Designing an antibody Fv against the helicase inhibitor G39P

The target was the replicative helicase inhibitor G39P N-terminal domain-containing protein from Bacillaceae: MNKKEIYTLMVLIEAYYEKFQFDQYKLDSWHVVLRKYSFERAHENLLEFVAHSPNPPKISDLFNNSSGGRYIPRIYEIDMTAGED

The starting Fv, with VH and VL each numbered sequentially: VH: DVQLQESGPSLVKPSQTLSLTCSVTGDSITSGDWSWIRKFPGNRLEYMGYVTSDGDTYYNPSLKSRISITRDTSKNQYYLDLNSVTTEDTATYYCANANGAYWGQGTLVTVSA VL: DIVLTQSPATLSVTPGNSVSLSCRASQSIHLLLHWYQQKSHESPRLLIKAAKLRLSGIPSRFSGSGSGTDFTLSINSVETEDFGMYFCQQLGYTNDTFGGGTKLEIK

Structure prediction before any mutation:
Amino acid sequence: MNKKEIYTLMVLIEAYYEKFQFDQYKLDSWHVVLRKYSFERAHENLLEFVAHSPNPPKISDLFNNSSGGRYIPRIYEIDMTAGED
Amino acid sequence: DVQLQESGPSLVKPSQTLSLTCSVTGDSITSGDWSWIRKFPGNRLEYMGYVTSDGDTYYNPSLKSRISITRDTSKNQYYLDLNSVTTEDTATYYCANANGAYWGQGTLVTVSA
Amino acid sequence: DIVLTQSPATLSVTPGNSVSLSCRASQSIHLLLHWYQQKSHESPRLLIKAAKLRLSGIPSRFSGSGSGTDFTLSINSVETEDFGMYFCQQLGYTNDTFGGGTKLEIK
């Protein structure tokens, strides 16, 4: 994900969770971790996550395969071809 | 408080490059994300793209072959270059921070022979 | 591209009355919609982010609602300072796009 995509994701989390807040430092920190992950996959994972959790997601919650329900035994190989973001 | 101001030519000829400068005061451009938006005659707005605090860029796909957003951190400025303009690029151009909280006053650019 | 259709194009209202402005997306955008106000000779002003989150300093008479494809900006008891253009913006799903705007004018 590029930083615009992470910003978009964080605004969406803020809309679902009143106690979630972010600044530029948090956005940059998430970018370091998520730069090679798909926005579409993280967005799908977020939408599934919000159905089952009263608390904001951690970064690791956005790695899960949305088709696997609440639990993914392992992270499948995620498309790493976006490494230049 | 953060302030943004657009500067550049008000008239550009077709096929030339439209070049605009945004001067930012009250914050470092390395601390935020900065965008360009334009408003056409008839009140249609278009998000053109942005540059991040790390210098990464995002461009509207409809403009991606013609647009470049760059910055000069020593001058605290960022720039819009739009290549191969036509009369359809006539608009008021705004710089803004990427979350939309701070906007410049806008500058009208007319593309005409 | 995601098309945002705003309606009505013009809305005439007497100050003190309440209004609702519509924004409809061509496909689901979940909550990823911003609302802007632009008064004559001014730059756009962000009112509502993510469909319902009112920004600090925005009067409580402004509220946003909706999700998916249908969104509403409500202004309870319109004041004379509220007249101008209102735009919706979808954020970050494919590429950012704006609606065509609604002009709010005095009746």
């Amino acid at each position: 994900m590029n930083k615009k995509e992470i910003y978009t994701l964080m605004v969406l989390i803020e809309a679902y969770y009143e106690k979630f807040q972010f600044d530029q430092y948090k956005l940059d920190s998430w970018h370091v971790v998520l730069r090679k992950y798909s926005f579409e996959r993280a967005h799908e994972n977020l939408l599934e996550f919000v159905a089952h959790s009263p608390n904001p997601p951690k970064i690791s919650d956005l790695f899960n395969n949305s088709s696997g329900g609440r639990y993914i035994p392992r992270i499948y190989e995620i498309d790493m071809t976006a490494g230049e973001d | 408080d953060v302030q943004l101001q657009e500067s550049g030519p008000s008239l550009v000829k077709p096929s030339q490059t439209l070049s605009l400068t945004c001067s930012v005061t009250g914050d470092s451009i390395t601390s935020g994300d900065w965008s360009w938006i334009r408003k056409f005659p008839g009140n249609r707005l278009e998000y053109m793209g942005y540059v991040t605090s790390d210098g990464d860029t995002y461009y509207n796909p409809s403009l991606k072959s013609r647009i470049s957003i760059t910055r000069d951190t020593s001058k605290n400025q960022y720039y819009l270059d739009l290549n191969s303009v036509t009369t359809e690029d006539t608009a008021t151009y705004y710089c803004a921070n990427a979350n939309g909280a701070y906007w410049g006053q806008g500058t009208l650019v007319t593309v005409s022979a | 591209d995601i098309v945002l259709t705003q309606s009505p194009a013009t809305l005439s209202v007497t100050p003190g009355n309440s209004v609702s402005l519509s924004c409809r997306a061509s496909q689901s955008i979940h909550l990823l919609l911003h609302w802007y106000q632009q008064k004559s000779h001014e730059s756009p002003r962000l009112l509502i982010k993510a469909a319902k989150l009112r920004l600090s300093g925005i009067p409580s008479r402004f509220s946003g609602s909706g999700s998916g494809t249908d969104f509403t900006l409500s202004i309870n008891s319109v004041e004379t300072e509220d007249f101008g253009m209102y735009f919706c913006q979808q954020l970050g799903y494919t590429n950012d796009t704006f609606g065509g705007g609604t002009k709010l004018e005095i009746k």

Every structure described here, and every gain, loss or lack of change in binding, was computed rather than measured.

1. The first mutant combined VH A101→V in CDR-H3, VL L32→A in CDR-L1 and VL K52→H in CDR-L2, and was predicted to boost binding. VL L32 had rested against target T8 and L12, whereas the smaller alanine only grazed L12. VH V101 gained a faint contact with target Y7, and VL H52 preserved the lysine's packing and backbone hydrogen bond with target A15. Elsewhere, VL Y93 came to lie against target E40. No single mutation could be credited, and all three entered the working design.

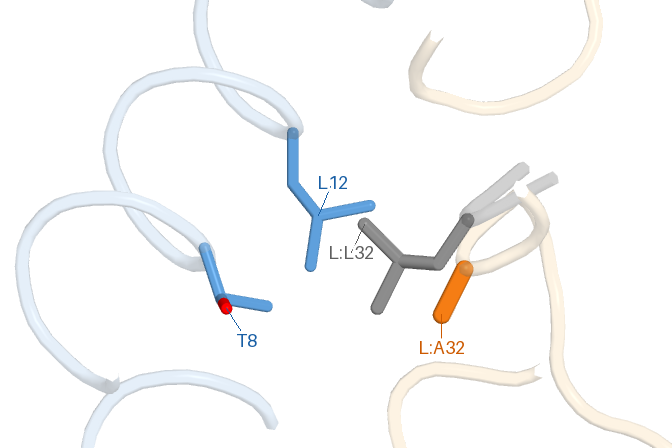
VL L32→A beside target T8 and L12, with the old side chain in gray, the new one in orange and target residues in blue. Throughout, dashed lines are the polar contacts of just the one model drawn; only those that persist from model to model count as bonds in the text.

2. VL G92→L, in CDR-L3, was predicted to boost binding over the working design. The glycine had made no lasting contact, but leucine reached target F39 and H43, while neighboring VL Y93 lost its contacts with target F39 and E40. Covering two rings with a nonpolar side chain probably outweighed that loss. The leucine was carried forward.

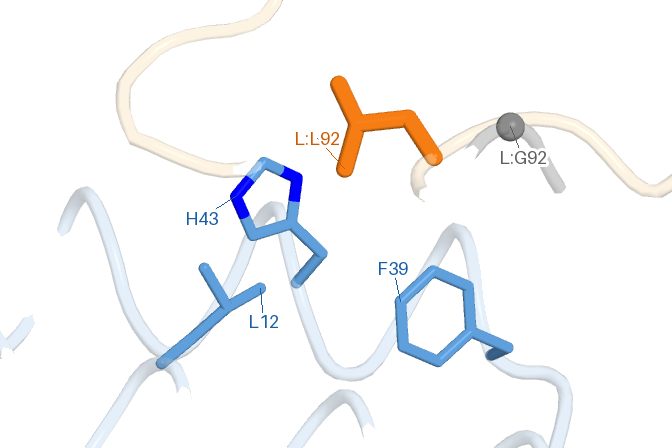
VL G92→L with target L12, F39 and H43, the old binder superimposed on the new pose.

3. For VH N99→S, in CDR-H3, the prediction was greatly diminished binding. Both asparagine and serine lay against target Y7, so the contacts did not explain the drop. The longer amide may have fitted the ring better or helped to shape the loop. The working design kept VH N99.

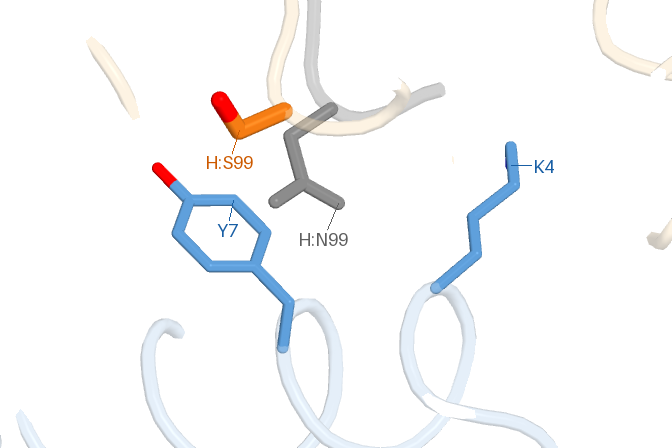
VH N99→S near target K4 and Y7.

4. The mutation VL N95→P, in CDR-L3, was predicted to boost binding. Neither residue touched the target steadily, but the framework residue VH Y47 gained a contact with target K4. Proline restricts the backbone, so the benefit may have come indirectly, through a loop shape that let nearby residues settle against the target. It joined the working design.

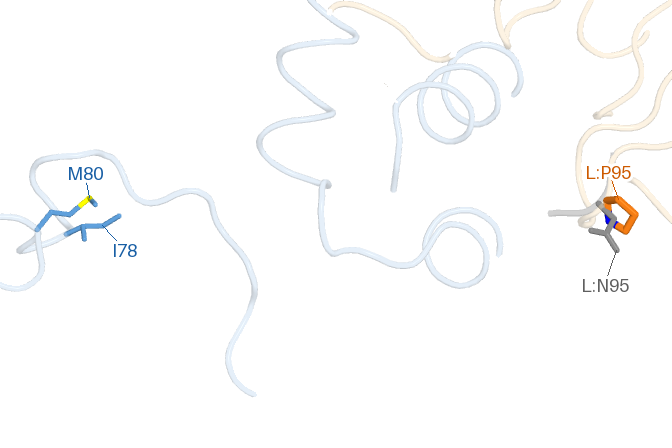
VL N95→P, shown with target I78 and M80.

5. Together, VL H30→N and L31→I in CDR-L1 and VL L92→N in CDR-L3 were predicted to diminish binding sharply. In the working design, VL H30 had covered target H43 and L47, VL L31 had met target A15 and Y16, and VL L92 had lain against target F39 and H43. The mutant could not be placed reliably on the target, leaving its contacts unknown. Two polar amides plausibly suited this largely hydrophobic surface poorly, although the change to isoleucine could also have mattered. None was kept.

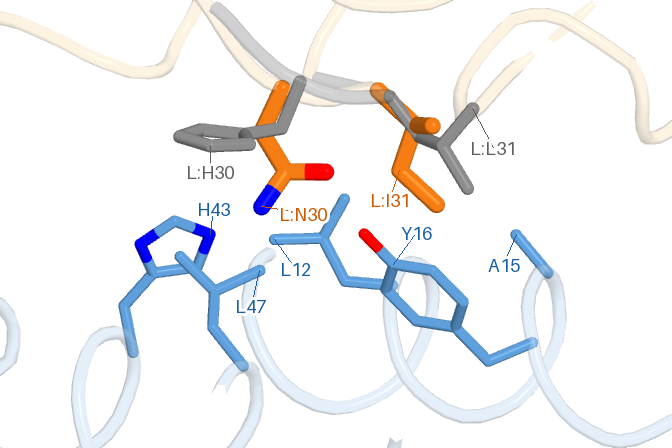
VL H30→N and L31→I with target L12, A15, Y16, H43 and L47, the mutant overlaid on the earlier design's pose.

6. With VL T94→E, in CDR-L3, predicted binding diminished. The threonine had no stable partner on the target, while glutamate brought a negative charge close to target E5. Repulsion was the likely cause, which illustrated how a position that makes no contact can still feel the charges around it. Threonine stayed.

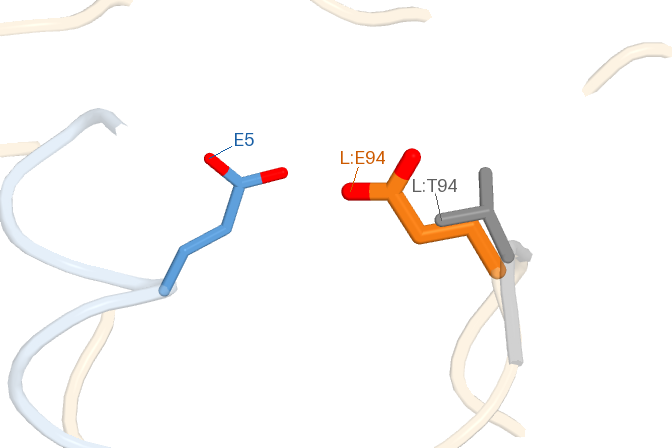
VL T94→E next to target E5.

7. Pairing VH G100→L in CDR-H3 with VL L91→P in CDR-L3 was predicted to boost binding. VH position 100 made no persistent target contact before or after, and VL P91 sat against target T8 as the leucine had, so the contacts offered no clear reason. Replacing a glycine and introducing a proline both reduce backbone freedom, which may have steadied the loops. Their separate effects were unknown, and both passed into the working design.

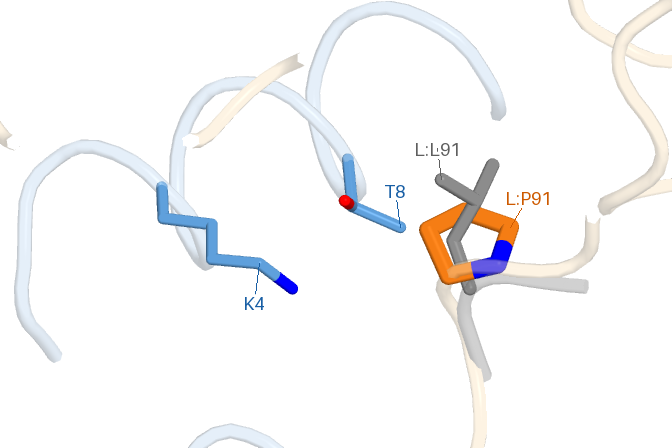
VL L91→P with target K4 and T8.

8. VL A50→W, in CDR-L2, was predicted to diminish binding severely. The alanine's methyl group had fitted against V11 on a target helix, and with tryptophan no dependable arrangement of the complex emerged. The bulky indole probably needed more room than this part of the interface offered. The mutation was discarded.

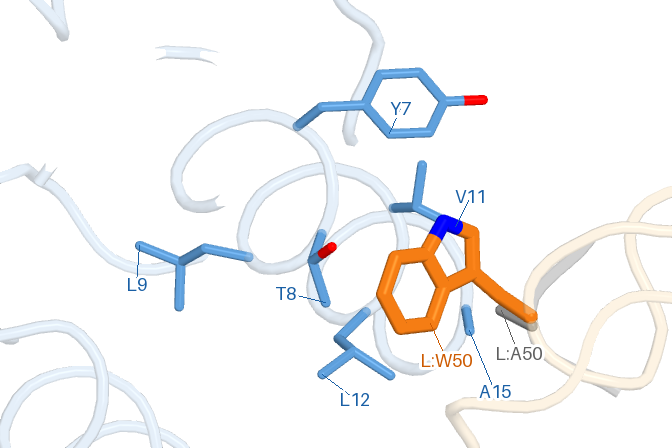
VL A50→W among target Y7, T8, L9, V11, L12 and A15, the mutant overlaid on the earlier design's pose.

9. The mutant carrying VH A98→S in CDR-H3 and VL L92→Y in CDR-L3 was predicted to diminish binding. The serine still met target K4, and the tyrosine stayed against target F39 and H43 while adding a hydrogen bond to H43. However, packing was lost between VH Y50 and target N2, VL H30 and target L47, and VL P91 and target T8. The new hydrogen bond apparently did not repay a looser fit elsewhere, though the cost could not be assigned to either mutation. Both were dropped.

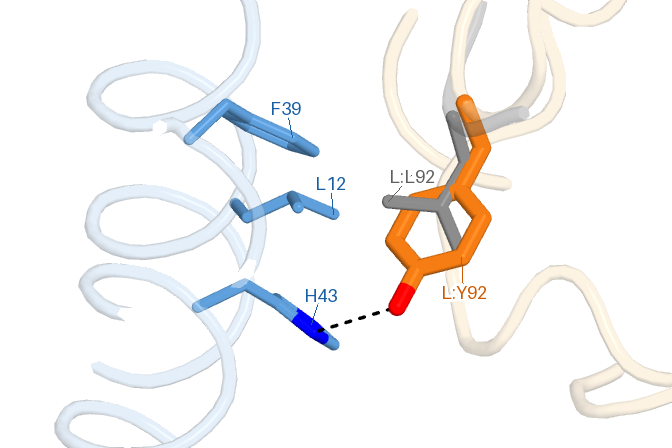
VL L92→Y beside target L12, F39 and H43.

10. Introducing VH A98→W in CDR-H3 diminished predicted binding. Alanine had touched only target K4, whereas tryptophan reached target Y7 and L27 as well. The wider contact did not account for the result, but fitting so large a ring may have strained the loop or its surroundings. The working design retained alanine.

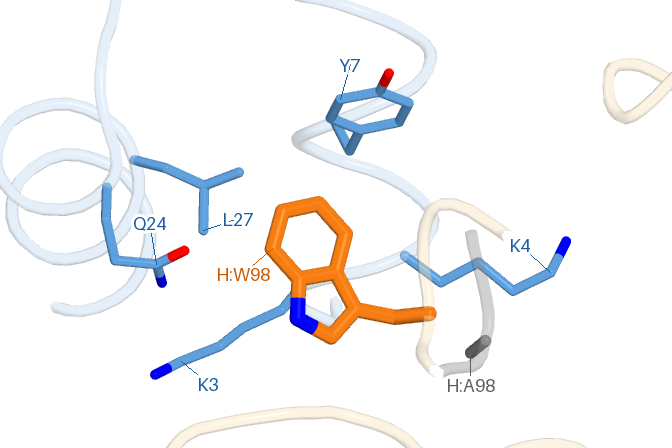
VH A98→W amid target K3, K4, Y7, Q24 and L27.

11. VH D33→G in CDR-H1, combined with VH D54→E in CDR-H2, was predicted to diminish binding greatly. VH D33 had lain against target K3 and hydrogen-bonded to the backbone of target K3 and K4, while VH D54 had formed a salt bridge with target R35. The mutant's position on the target was too uncertain to interpret. Glycine removed a side chain altogether whereas glutamate preserved the charge, making the first mutation the likelier cause, although this pair alone could not show it. Neither was adopted.

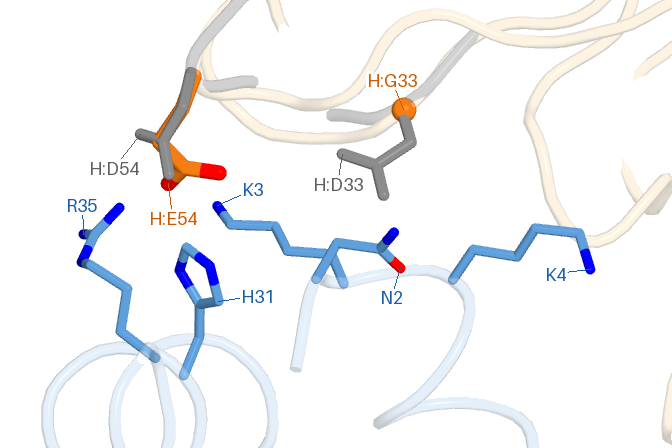
VH D33→G and D54→E with target N2, K3, K4, H31 and R35, the mutant overlaid on the earlier design's pose.

12. In CDR-L2, VL A50→N was predicted to diminish binding by a large margin. Where alanine had met target V11 alone, asparagine pressed against target V11, L12 and A15. These nonpolar side chains could offer an amide no hydrogen bonds to replace those it made with water. Taken with the tryptophan mutant, this suggested a tight site suited to a small, nonpolar residue. Alanine remained.

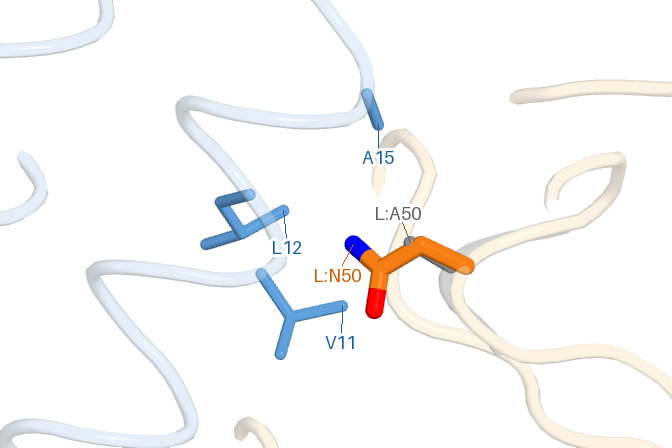
VL A50→N with target V11, L12 and A15.

13. VH D54→N, in CDR-H2, left predicted binding about the same. The neutral amide gave up the salt bridge to target R35 and found no other regular partner. The bridge therefore seemed to contribute little, as often happens when water competes for both charges. The working design kept aspartate.

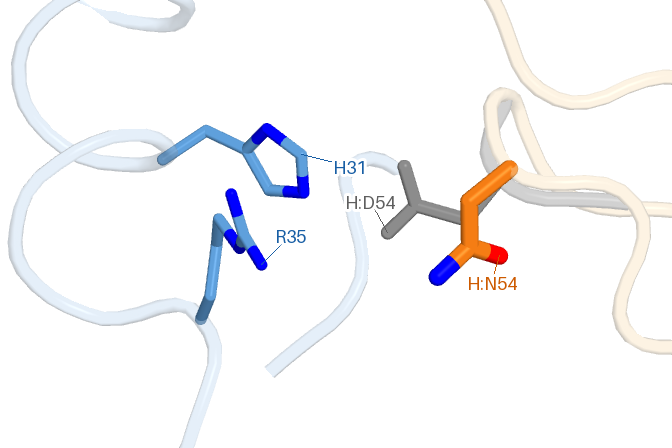
VH D54→N near target H31 and R35.

14. At the same position, VH D54→E was predicted to have little effect on binding. The longer glutamate maintained the salt bridge with target R35 and also reached target H31, without evident benefit, and it was not adopted. Its tolerance here pointed to VH D33→G as the main source of the loss in mutant 11, presumably through the missing hydrogen bonds to the target backbone.

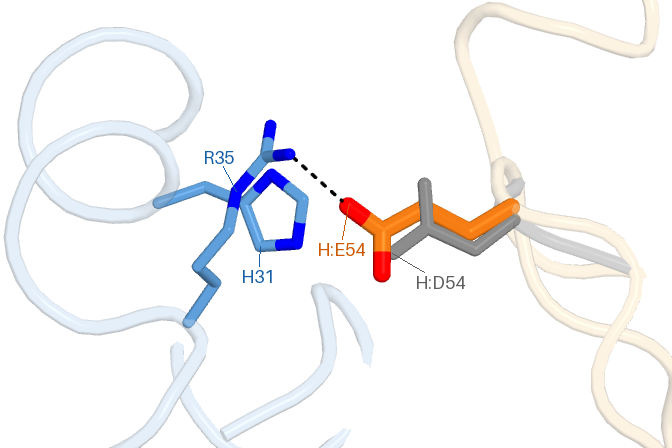
VH D54→E near target H31 and R35.

15. After VH V101→L, in CDR-H3, predicted binding was essentially unchanged. Valine had only brushed target Y7, and leucine made no consistent contact. So marginal an interaction probably left little to lose. Valine stayed in the working design.

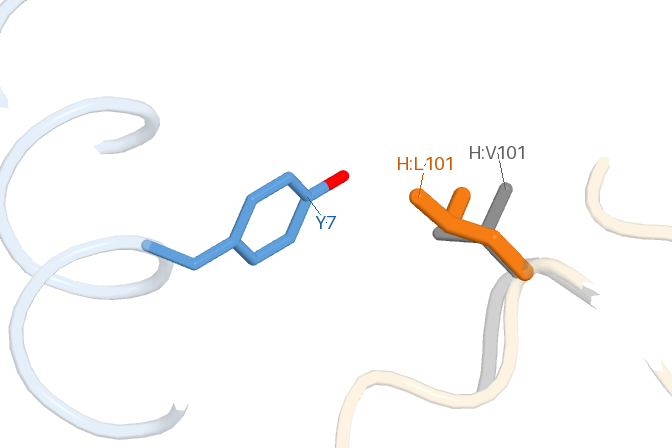
VH V101→L beside target Y7.

16. The mutation VH S31→T, in CDR-H1, was predicted neither to boost nor to diminish binding appreciably. Both residues hydrogen-bonded to target K3 through their own backbone, which likely explained why an extra methyl group on the side chain mattered so little. Serine was retained.

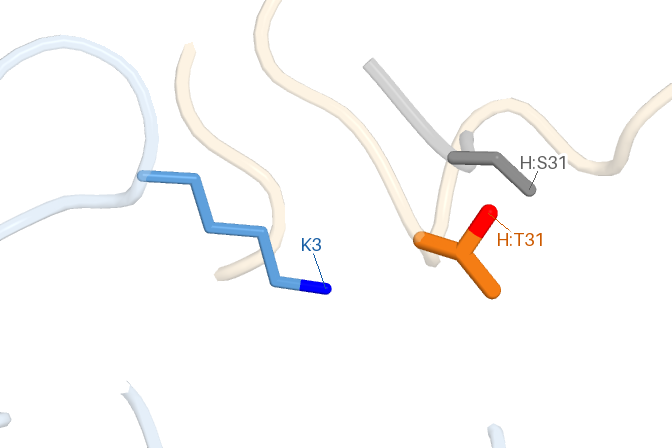
VH S31→T next to target K3.

17. With VL H52→V, in CDR-L2, modelled binding stayed about level. Histidine had rested on target A15 and hydrogen-bonded to its backbone, whereas valine made only a glancing contact with that residue. The hydrogen bond thus appeared dispensable, perhaps because water could take its place. The working design kept histidine.

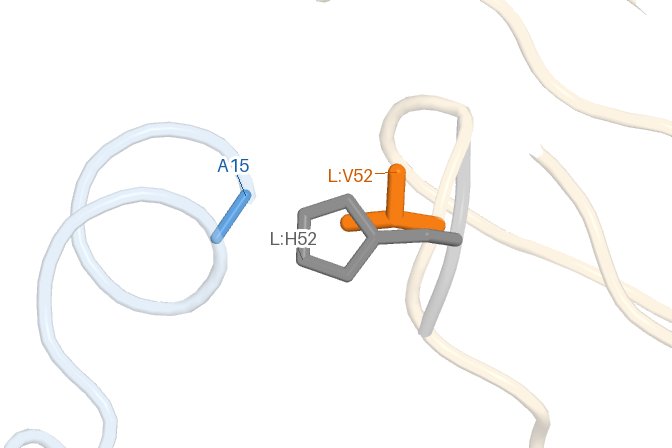
VL H52→V beside target A15.

18. VH S53→D, in CDR-H2, made no appreciable difference to predicted binding. Aspartate kept the serine's contact with target K3 and added a salt bridge to it. The attraction may have been offset by the cost of stripping water from the charges, or by the proximity of acidic VH D54. The mutation was not carried forward.

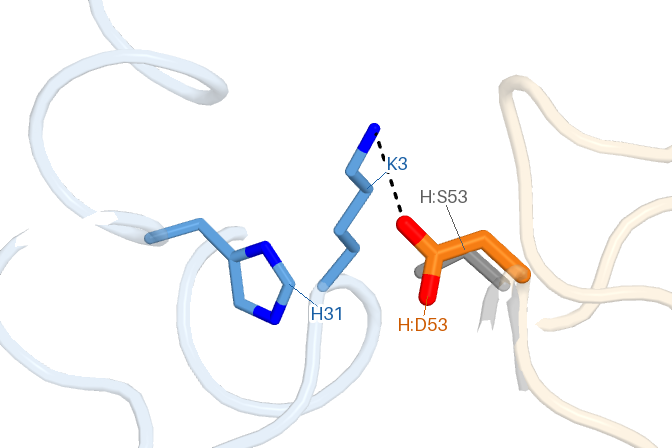
VH S53→D with target K3 and H31.

The best design overall was mutant 7, which was predicted to bind far better than the starting Fv and had a confidently modelled interface. It carried VH G100→L and A101→V, together with VL L32→A, K52→H, L91→P, G92→L and N95→P.

Its sequence: VH: DVQLQESGPSLVKPSQTLSLTCSVTGDSITSGDWSWIRKFPGNRLEYMGYVTSDGDTYYNPSLKSRISITRDTSKNQYYLDLNSVTTEDTATYYCANANLVYWGQGTLVTVSA VL: DIVLTQSPATLSVTPGNSVSLSCRASQSIHLALHWYQQKSHESPRLLIKAAHLRLSGIPSRFSGSGSGTDFTLSINSVETEDFGMYFCQQPLYTPDTFGGGTKLEIK

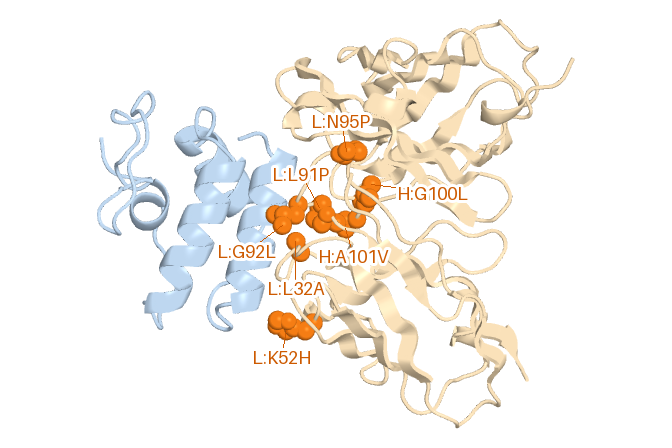
The whole final complex, with the target in pale blue, the binder in pale orange and side chains that differ from the start as orange spheres.

On the target's helical surface, the predictions favored closely fitted, mostly nonpolar residues from VL. Leucine at VL 92 covered target F39 and H43, and a small alanine at VL 50 fitted against target V11. Alongside them, VL H30 met target H43 and L47, VL L31 met target A15 and Y16, and VL A32 met target L12, although these three were changed only in combinations. Proline was favored at VL 95, as was the pair VL P91 and VH L100, possibly for loop shape.

Near the target's N terminus, the predictions favored aspartate at VH 33, bonded to the backbone of target K3 and K4, and asparagine at VH 99 against target Y7. VH Y47, Y50 and A98 surrounded target K4. Salt bridges joined VL D96 to target K4 and VL K49 to target E14, but their importance went untested. VH 31, 53, 54 and 101 and VL 52 tolerated the single mutations tried.

The predictions argued against bulky or polar residues at VL 50, tryptophan at VH 98, shortening VH D33 or N99, and a negative charge at VL 94 near target E5. Overall, they favored side chains sized to their sites over added salt bridges, hydrogen bonds or sheer bulk.